Q: The target is a PqqA binding protein from Pseudomonadota: MGPDVIPTFASTHRLQWEEAQDCHVILYPEGMVKLNPTSAEILQQCDGEKDVKTIIEDLQKKYSGADLEEDILKFLEVAHGNGWIRTK

The starting binder is a nanobody: EVQLVESGGGLVKPGGSLRLSCAASGRTSLIAAMAWFRQAPGKEREFVSAISWSGRTHYADSVKGRFTISRDNAKNSLYLQMNSLRAEDTAVYYCAAGLLMLLSRSEEDYQYWGQGTLVTVSS

This is the structural model for those sequences.
């Protein structure tokens, strides 16, 4: 996934806080995926306005400059491959 | 619907070595981080080691320098090379996997688990 790509949620998927599970989830027509806090945080950045480069930079600042580029890219590829997010 | 299957456990003398393997199958696209946990008889399950997709690693202090975690992303496989084994390393070892961007020592952050493989270190 290129640095200038802009991810956004697919129209069939929503990121939501789920009180019963005490975590964020992705809801879609066939079910639900439970997320840990870091995964939810990455997906919250997928707003259709930030590109991948910006998402990585913002998250790396939040985590004290840790080099997370490859791991963030892998996560975004997983989310895209599962149809949770779209690119433009 | 990710399946994890551990192998390579067995009986070994103190000072010996074993290599554990974990094969992932099913929707392996849901896997980013992988980890080993272990549970000795009568104790709580404890963190052993974790590895991210990119190869970042963490180790419990009790195994640092003796155990080496690795993965083969093309085969969706996780490995644990255990050297200089001690009696206190006797436990059931569990493979775990999840969507984590950051490595976690907490069981709750891993969504998928294997059934475990027994390692016994005894004279």
């Amino acid at each position: 996934m290129g640095p200038d790509v802009i991810p956004t949620f697919a129209s069939t998927h929503r990121l939501q806080w789920e009180e019963a599970q005490d975590c964020h989830v992705i809801l879609y027509p066939e079910g639900m995926v439970k997320l840990n806090p870091t995964s939810a945080e990455i997906l919250q950045q997928c707003d259709g306005e930030k590109d991948v480069k910006t998402i990585i930079e913002d998250l790396q600042k939040k985590y004290s400059g840790a080099d997370l580029e490859e791991d963030i890219l892998k996560f975004l590829e997983v989310a895209h491959g599962n149809g949770w997010i779209r690119t433009k | 619907e990710v399946q994890l299957v551990e192998s390579g456990g067995g009986l070994v003398k103190p000072g010996g070595s074993l290599r554990l393997s974990c094969a992932a199958s099913g929707r392996t696209s849901l896997i980013a981080a992988m980890a080993w946990f272990r549970q000795a008889p009568g104790k709580e399950r404890e963190f052993v080691s974790a590895i991210s997709w990119s190869g970042r690693t963490h180790y419990a202090d009790s195994v640092k320098g003796r155990f080496t975690i690795s993965r083969d992303n093309a085969k969706n496989s996780l490995y644990l090379q255990m050297n200089s084994l001690r009696a206190e390393d006797t436990a059931v070892y569990y493979c775990a996997a999840g969507l984590l961007m950051l490595l976690s020592r907490s069981e709750e952050d891993y969504q998928y688990w294997g059934q475990g493989t027994l390692v016994t270190v005894s004279s």

Where do they meet?

A: The binder's CDR loops sit against target helices bearing Thr38, Ile42, Asp71 and Lys74, and loop residues such as Asn36 and Trp84. Numbering runs sequentially along each chain, not by an antibody scheme. Every structure and outcome here is computed, not measured.

Q: Each round edits the reference, the best binder so far. Ser52 hydrogen-bonds to target Asp71, and Met101 nestles against target Thr38, Ile42, Asp71 and Ile72. Do Ser52 to Tyr and Met101 to Ser make a better binder?

A: No, a worse one is predicted, with no reliable pose. Crowding at 52 or lost packing at 101 could be responsible.

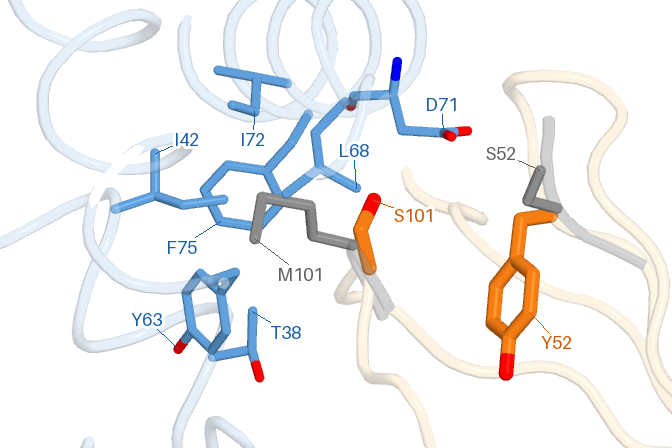
Ser52 to Tyr and Met101 to Ser overlaid on the reference pose near target Ile42 and Asp71, with old side chains gray, new ones orange and target residues blue. Each close-up shows one of several predicted models, with close polar atoms joined by dashes; the discussion ignores those that don't recur across predictions.

Q: Ser54 touches target Glu70 and hydrogen-bonds to Asp71 through backbone and side chain. How is binding affected by Ser54 to Arg?

A: Negatively, the predictions say. Despite the acidic neighbors, arginine probably cannot replace a small, closely fitted hydroxyl.

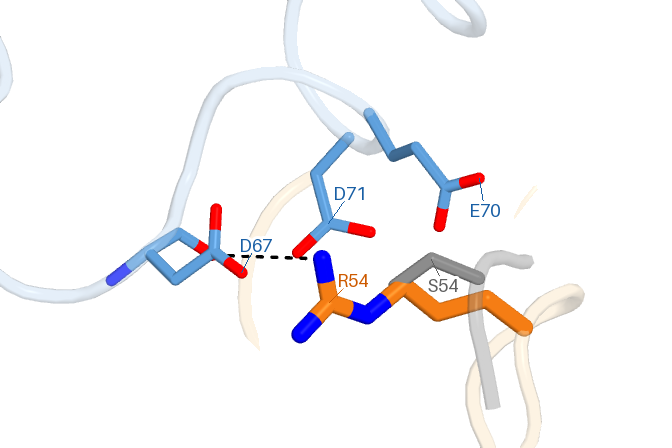
Ser54 to Arg beside target Asp67, Glu70 and Asp71.

Q: How would Ser54 to Thr, at that same contact, change engagement?

A: It weakens predicted engagement. Threonine keeps a hydroxyl, so its extra methyl may be what fits poorly.

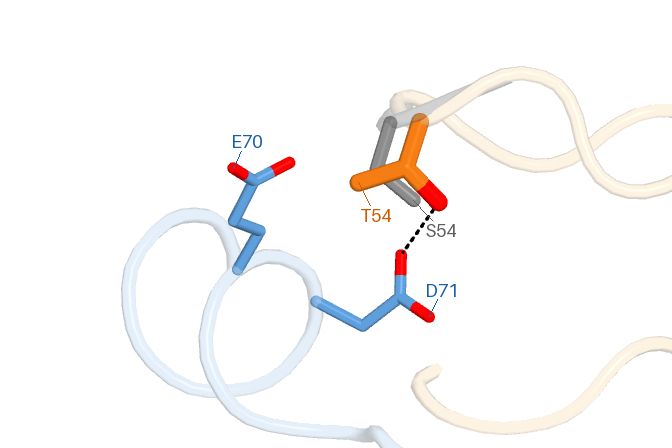
Ser54 to Thr beside target Glu70 and Asp71.

Q: Trp53 rests on target Lys74, and Arg56 hydrogen-bonds to target Asp67's backbone. Which binds more tightly, the reference or a variant with Trp53 to Asp and Arg56 to Asp?

A: The reference is expected to. The added carboxylates may be repelled by this acidic stretch of the target.

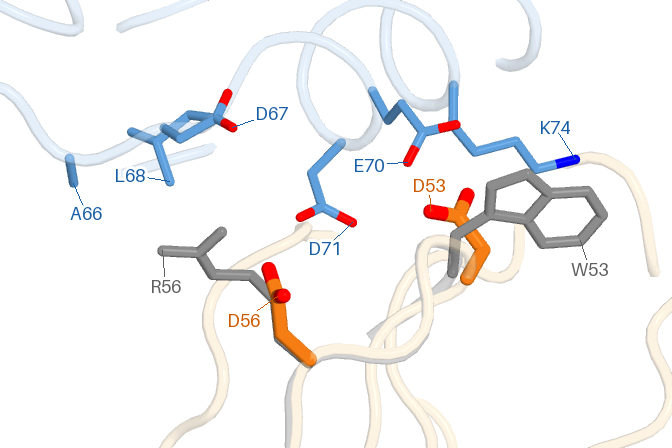
Trp53 to Asp and Arg56 to Asp overlaid on the reference pose near target Asp67, Asp71 and Lys74.

Q: Leu99 contacts target Trp84, and its backbone bonds to target Ser39. Does Leu99 to Phe impair binding?

A: No, it improves predicted binding and is carried forward. Phe99 lies against target Val33, Val78 and Trp84, probably filling a hydrophobic patch more fully. Elsewhere, binder Ser29 gains a backbone hydrogen bond to target Lys74, while binder Leu102 leaves target Tyr63.

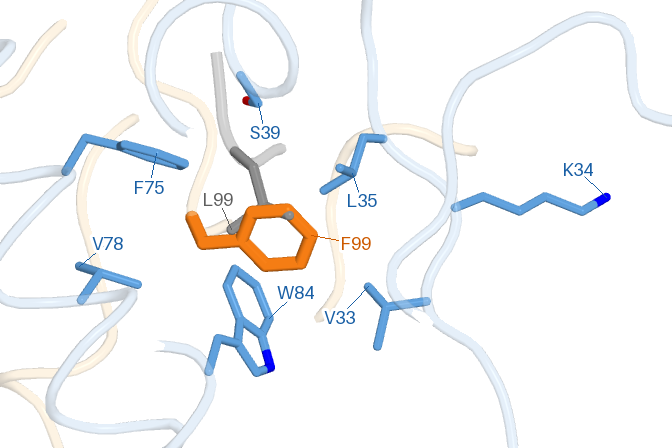
Leu99 to Phe among target Val33, Val78 and Trp84.

Q: Given that bond to Lys74, does Ser29 to Trp make a better or worse binder?

A: A worse one, as modelled. The pose is uncertain, but the indole may be too bulky there.

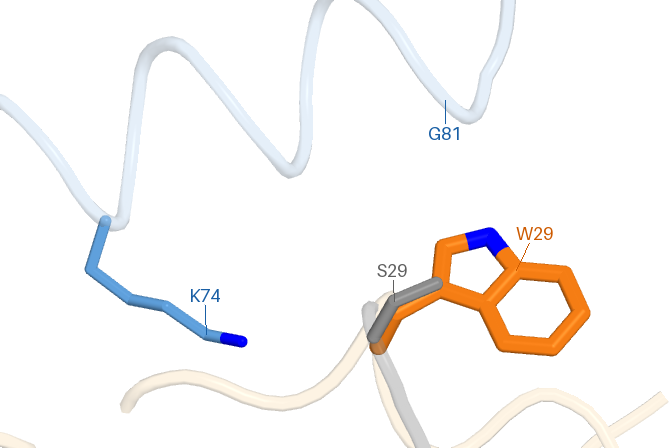
Ser29 to Trp near target Lys74 and Gly81.

Q: Ser29 has that same bond, and Met101's contacts now include target Phe75. Do Ser29 to Leu and Met101 to Lys make a better binder?

A: No, a far worse one is predicted. Burying a charge among methionine's largely nonpolar partners is a plausible cause, though Leu29 may contribute.

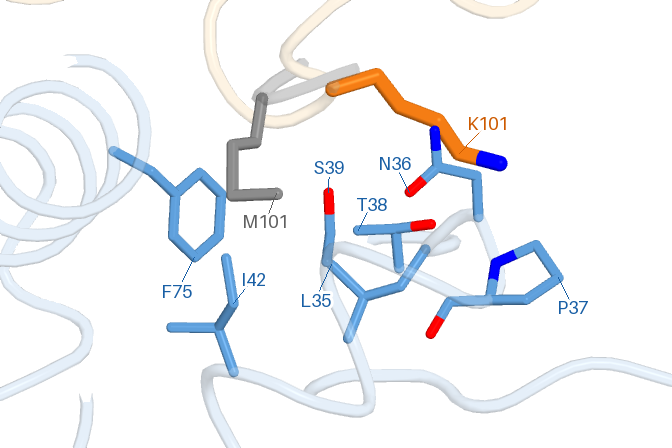
Met101 to Lys overlaid on the reference pose near target Thr38, Ile42 and Phe75.

Q: Arg27 bonds to target Gly81's backbone, and Ser54 still holds target Asp71. How is binding affected by Arg27 to Gln with Ser54 to Arg?

A: Very negatively, by prediction. Arg54 is already unfavorable alone in the starting design, and Gln27's share cannot be separated.

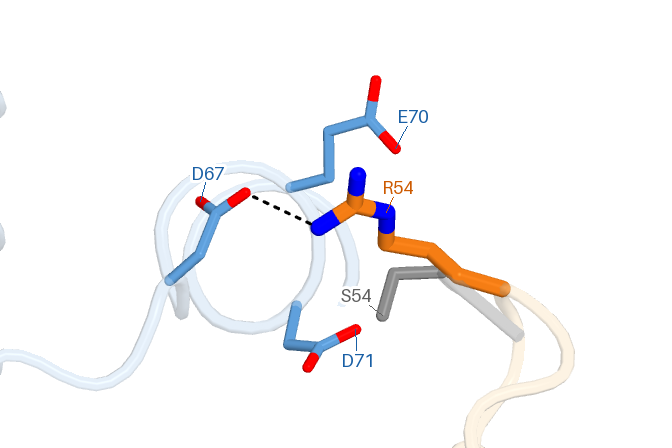
Ser54 to Arg near target Asp67, Glu70 and Asp71.

Q: Trp53 lies across target Glu70 and Lys74, its backbone bonded to Asp71. How would Trp53 to Glu change engagement?

A: It greatly weakens modelled engagement, probably by trading a broad packing surface for a negative charge beside target acids.

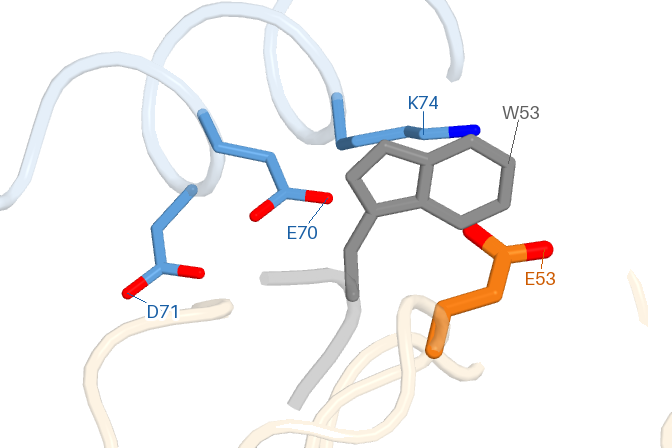
Trp53 to Glu beside target Glu70, Asp71 and Lys74.

Q: Ile31 makes a backbone hydrogen bond to target Lys74. Which binds more tightly, the Ile31 to Trp variant or the reference?

A: The reference, by a wide predicted margin. No dependable pose emerges, but the large ring may distort the loop.

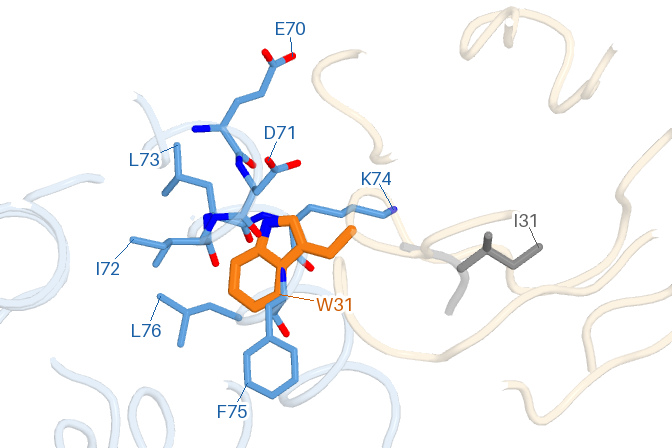
Ile31 to Trp overlaid on the reference pose near target Asp71, Lys74 and Phe75.

Q: Ser54 bonds to target Asp71, while Asp109 only grazes target Asn36. Do Ser54 to Asp and Asp109 to Ile impair binding?

A: Yes, predicted binding is severely impaired. A carboxylate facing Asp71 is the likelier cause, though neither edit is isolated.

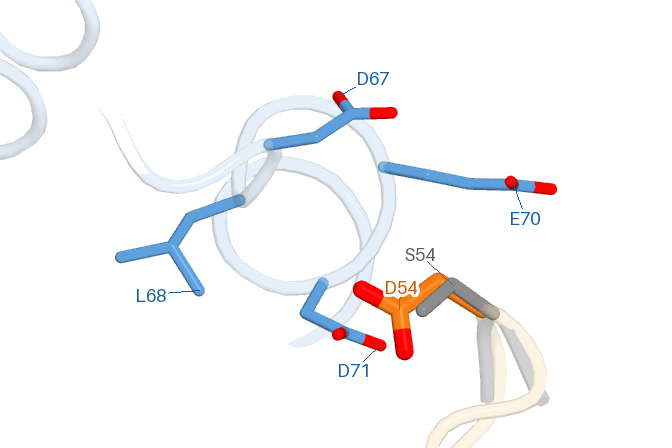
Ser54 to Asp overlaid on the reference pose near target Glu70 and Asp71.

Q: Back at the ring covering target Glu70 and Lys74, does Trp53 to Asp make a better or worse binder?

A: A far worse one, as computed. As with glutamate, lost packing and charge repulsion could both matter.

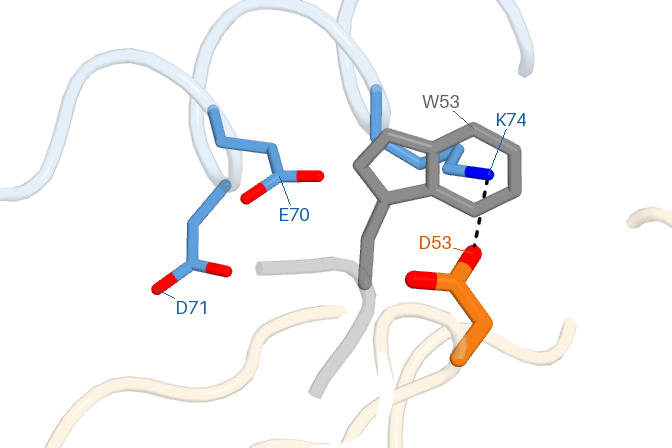
Trp53 to Asp beside target Glu70, Asp71 and Lys74.

Q: Ser29 bonds to target Lys74, and Leu30 leans on target Gly81. Do Ser29 to Asp and Leu30 to Ile make a better binder?

A: No, it is predicted to be about the same, so the reference stays. Asp29 only skims target Lys74, Glu77, Val78 and Gly81, while Ile30 meets target Gly81 and Asn82. A small loss and gain may cancel.

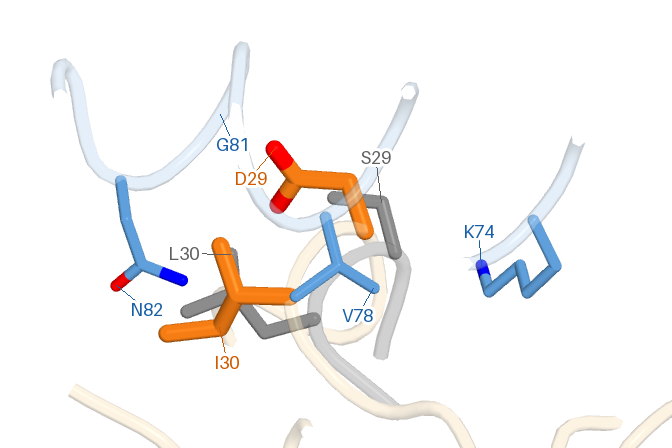
Ser29 to Asp and Leu30 to Ile near target Lys74, Gly81 and Asn82.

Q: How is binding affected by Trp53 to Asn, a neutral replacement for the ring on target Glu70 and Lys74?

A: Very negatively, in the predictions. Charge therefore seems insufficient to explain this position, and the missing ring is the common factor.

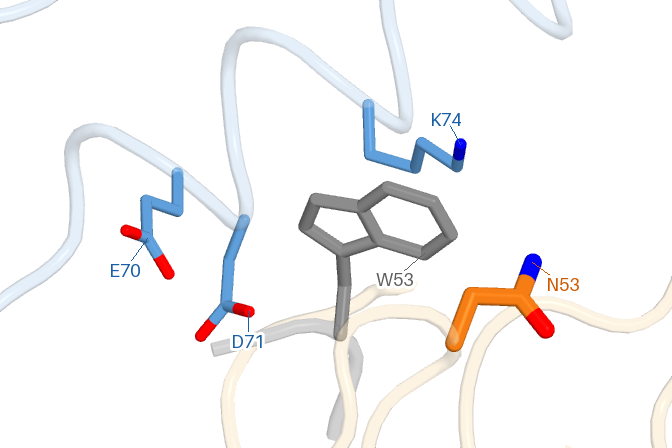
Trp53 to Asn beside target Glu70, Asp71 and Lys74.

Q: Leu30 touches target Gly81, and Arg56 now only brushes target Ala66, Asp67, Leu68 and Asp71. How would Leu30 to Trp with Arg56 to Tyr change engagement?

A: It weakens computed engagement. Extra bulk at 30 or losing a positive charge near target acids could explain it.

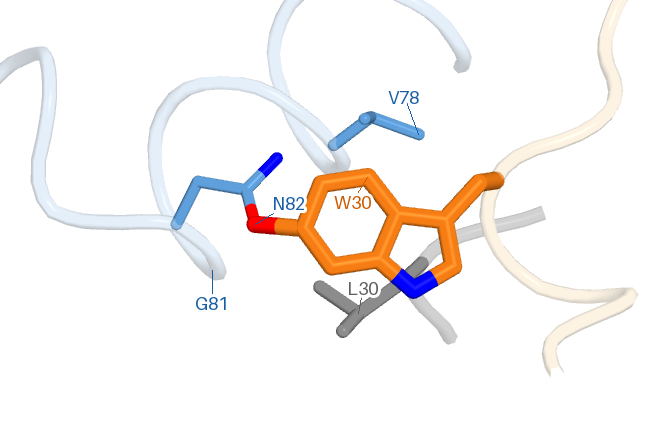
Leu30 to Trp near target Val78, Gly81 and Asn82.

Q: Leu103 has no lasting contact with the target. Which binds more tightly, the Leu103 to Phe variant or the reference?

A: The variant, by a large predicted margin, and it becomes the reference. Phe103 hardly reaches target Asn36, but binder Met101 gains backbone hydrogen bonds to target Asn36, Thr38 and Ser39, while binder Leu102 loses its packing against Thr38. The ring may act indirectly by settling CDR3's shape.

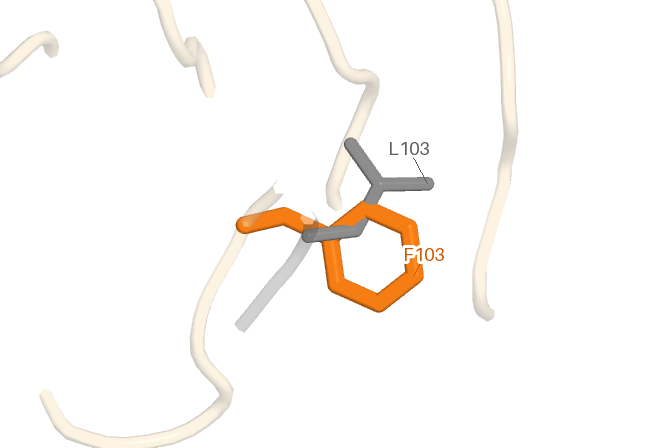
Leu103 to Phe, with no target residue close enough to draw.

Q: Leu30 still rests on target Gly81, and Asp109 grazes target Asn36. Do Leu30 to Gln and Asp109 to Phe impair binding?

A: No, predicted binding improves, and both are kept. Gln30 hydrogen-bonds to target Asn82, and Phe109 covers target Cys23, Lys34, Leu35 and Asn36. Binder Phe103 also gains a backbone bond to Asn36. The polar bonds, the broader packing or both could account for the gain.

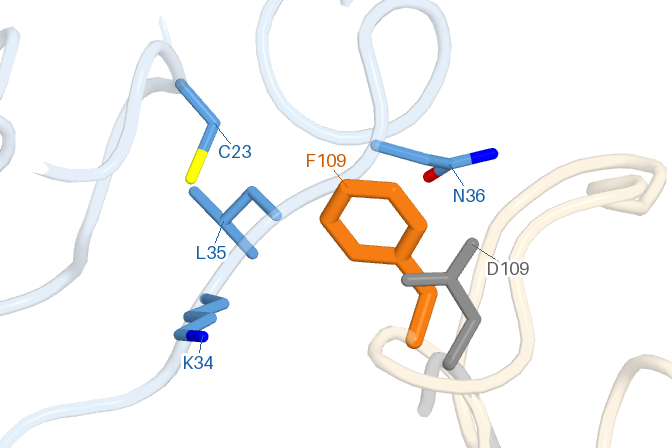
Asp109 to Phe beside target Cys23, Lys34, Leu35 and Asn36.

Q: Arg27 now has no consistent target partner. Does Arg27 to Leu make a better or worse binder?

A: A far worse one is predicted, and the contacts do not explain why.

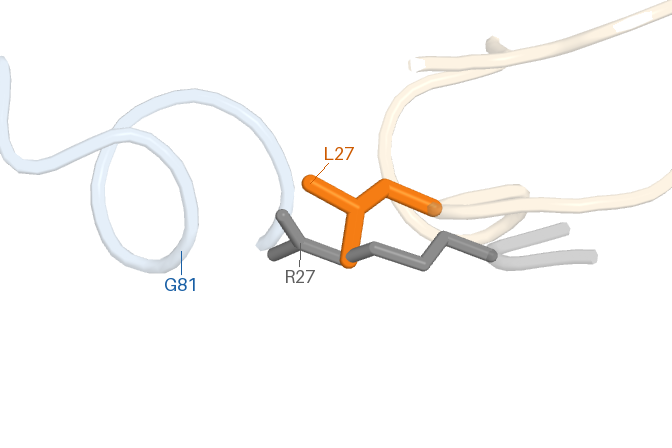
Arg27 to Leu near target Gly81.

Q: Which design ranks highest overall?

A: The one carrying Leu30 to Gln, Leu99 to Phe, Leu103 to Phe and Asp109 to Phe. Its interface is confidently modelled, and it is predicted to bind far better than the start: EVQLVESGGGLVKPGGSLRLSCAASGRTSQIAAMAWFRQAPGKEREFVSAISWSGRTHYADSVKGRFTISRDNAKNSLYLQMNSLRAEDTAVYYCAAGFLMLFSRSEEFYQYWGQGTLVTVSS

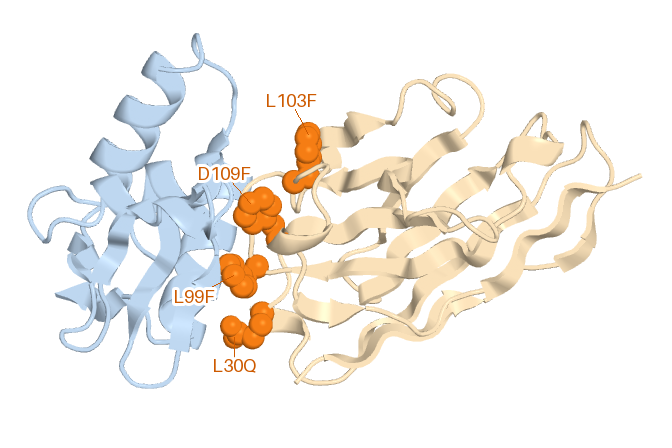
The whole final complex, target pale blue and binder pale orange, with side chains that differ from the start as orange spheres.

Q: What does this target want from a binder?

A: In CDR2, the predictions favor small hydrogen-bonding serines at 52 and 54 facing target Asp71, a broad Trp53 over target Glu70 and Lys74, and Arg56, which ends up salt-bridged to Asp71.

In CDR3, they favor hydrophobic side chains: Phe99 against target Val33, Val78 and Trp84, Met101 against target Ile42, Ile72 and Phe75, and Phe103, which seems to support backbone bonding around target Asn36. Polar Gln30 and aromatic Phe109 are favored as a pair.

They disfavor enlarging Ser54, replacing Trp53 with smaller polar or acidic residues, and putting tryptophan at 29 or 31. Polar replacements for Met101 also look unfavorable, though they appear only alongside other edits. The predictions also favor keeping Arg27, which shows that a residue without a steady contact can still matter.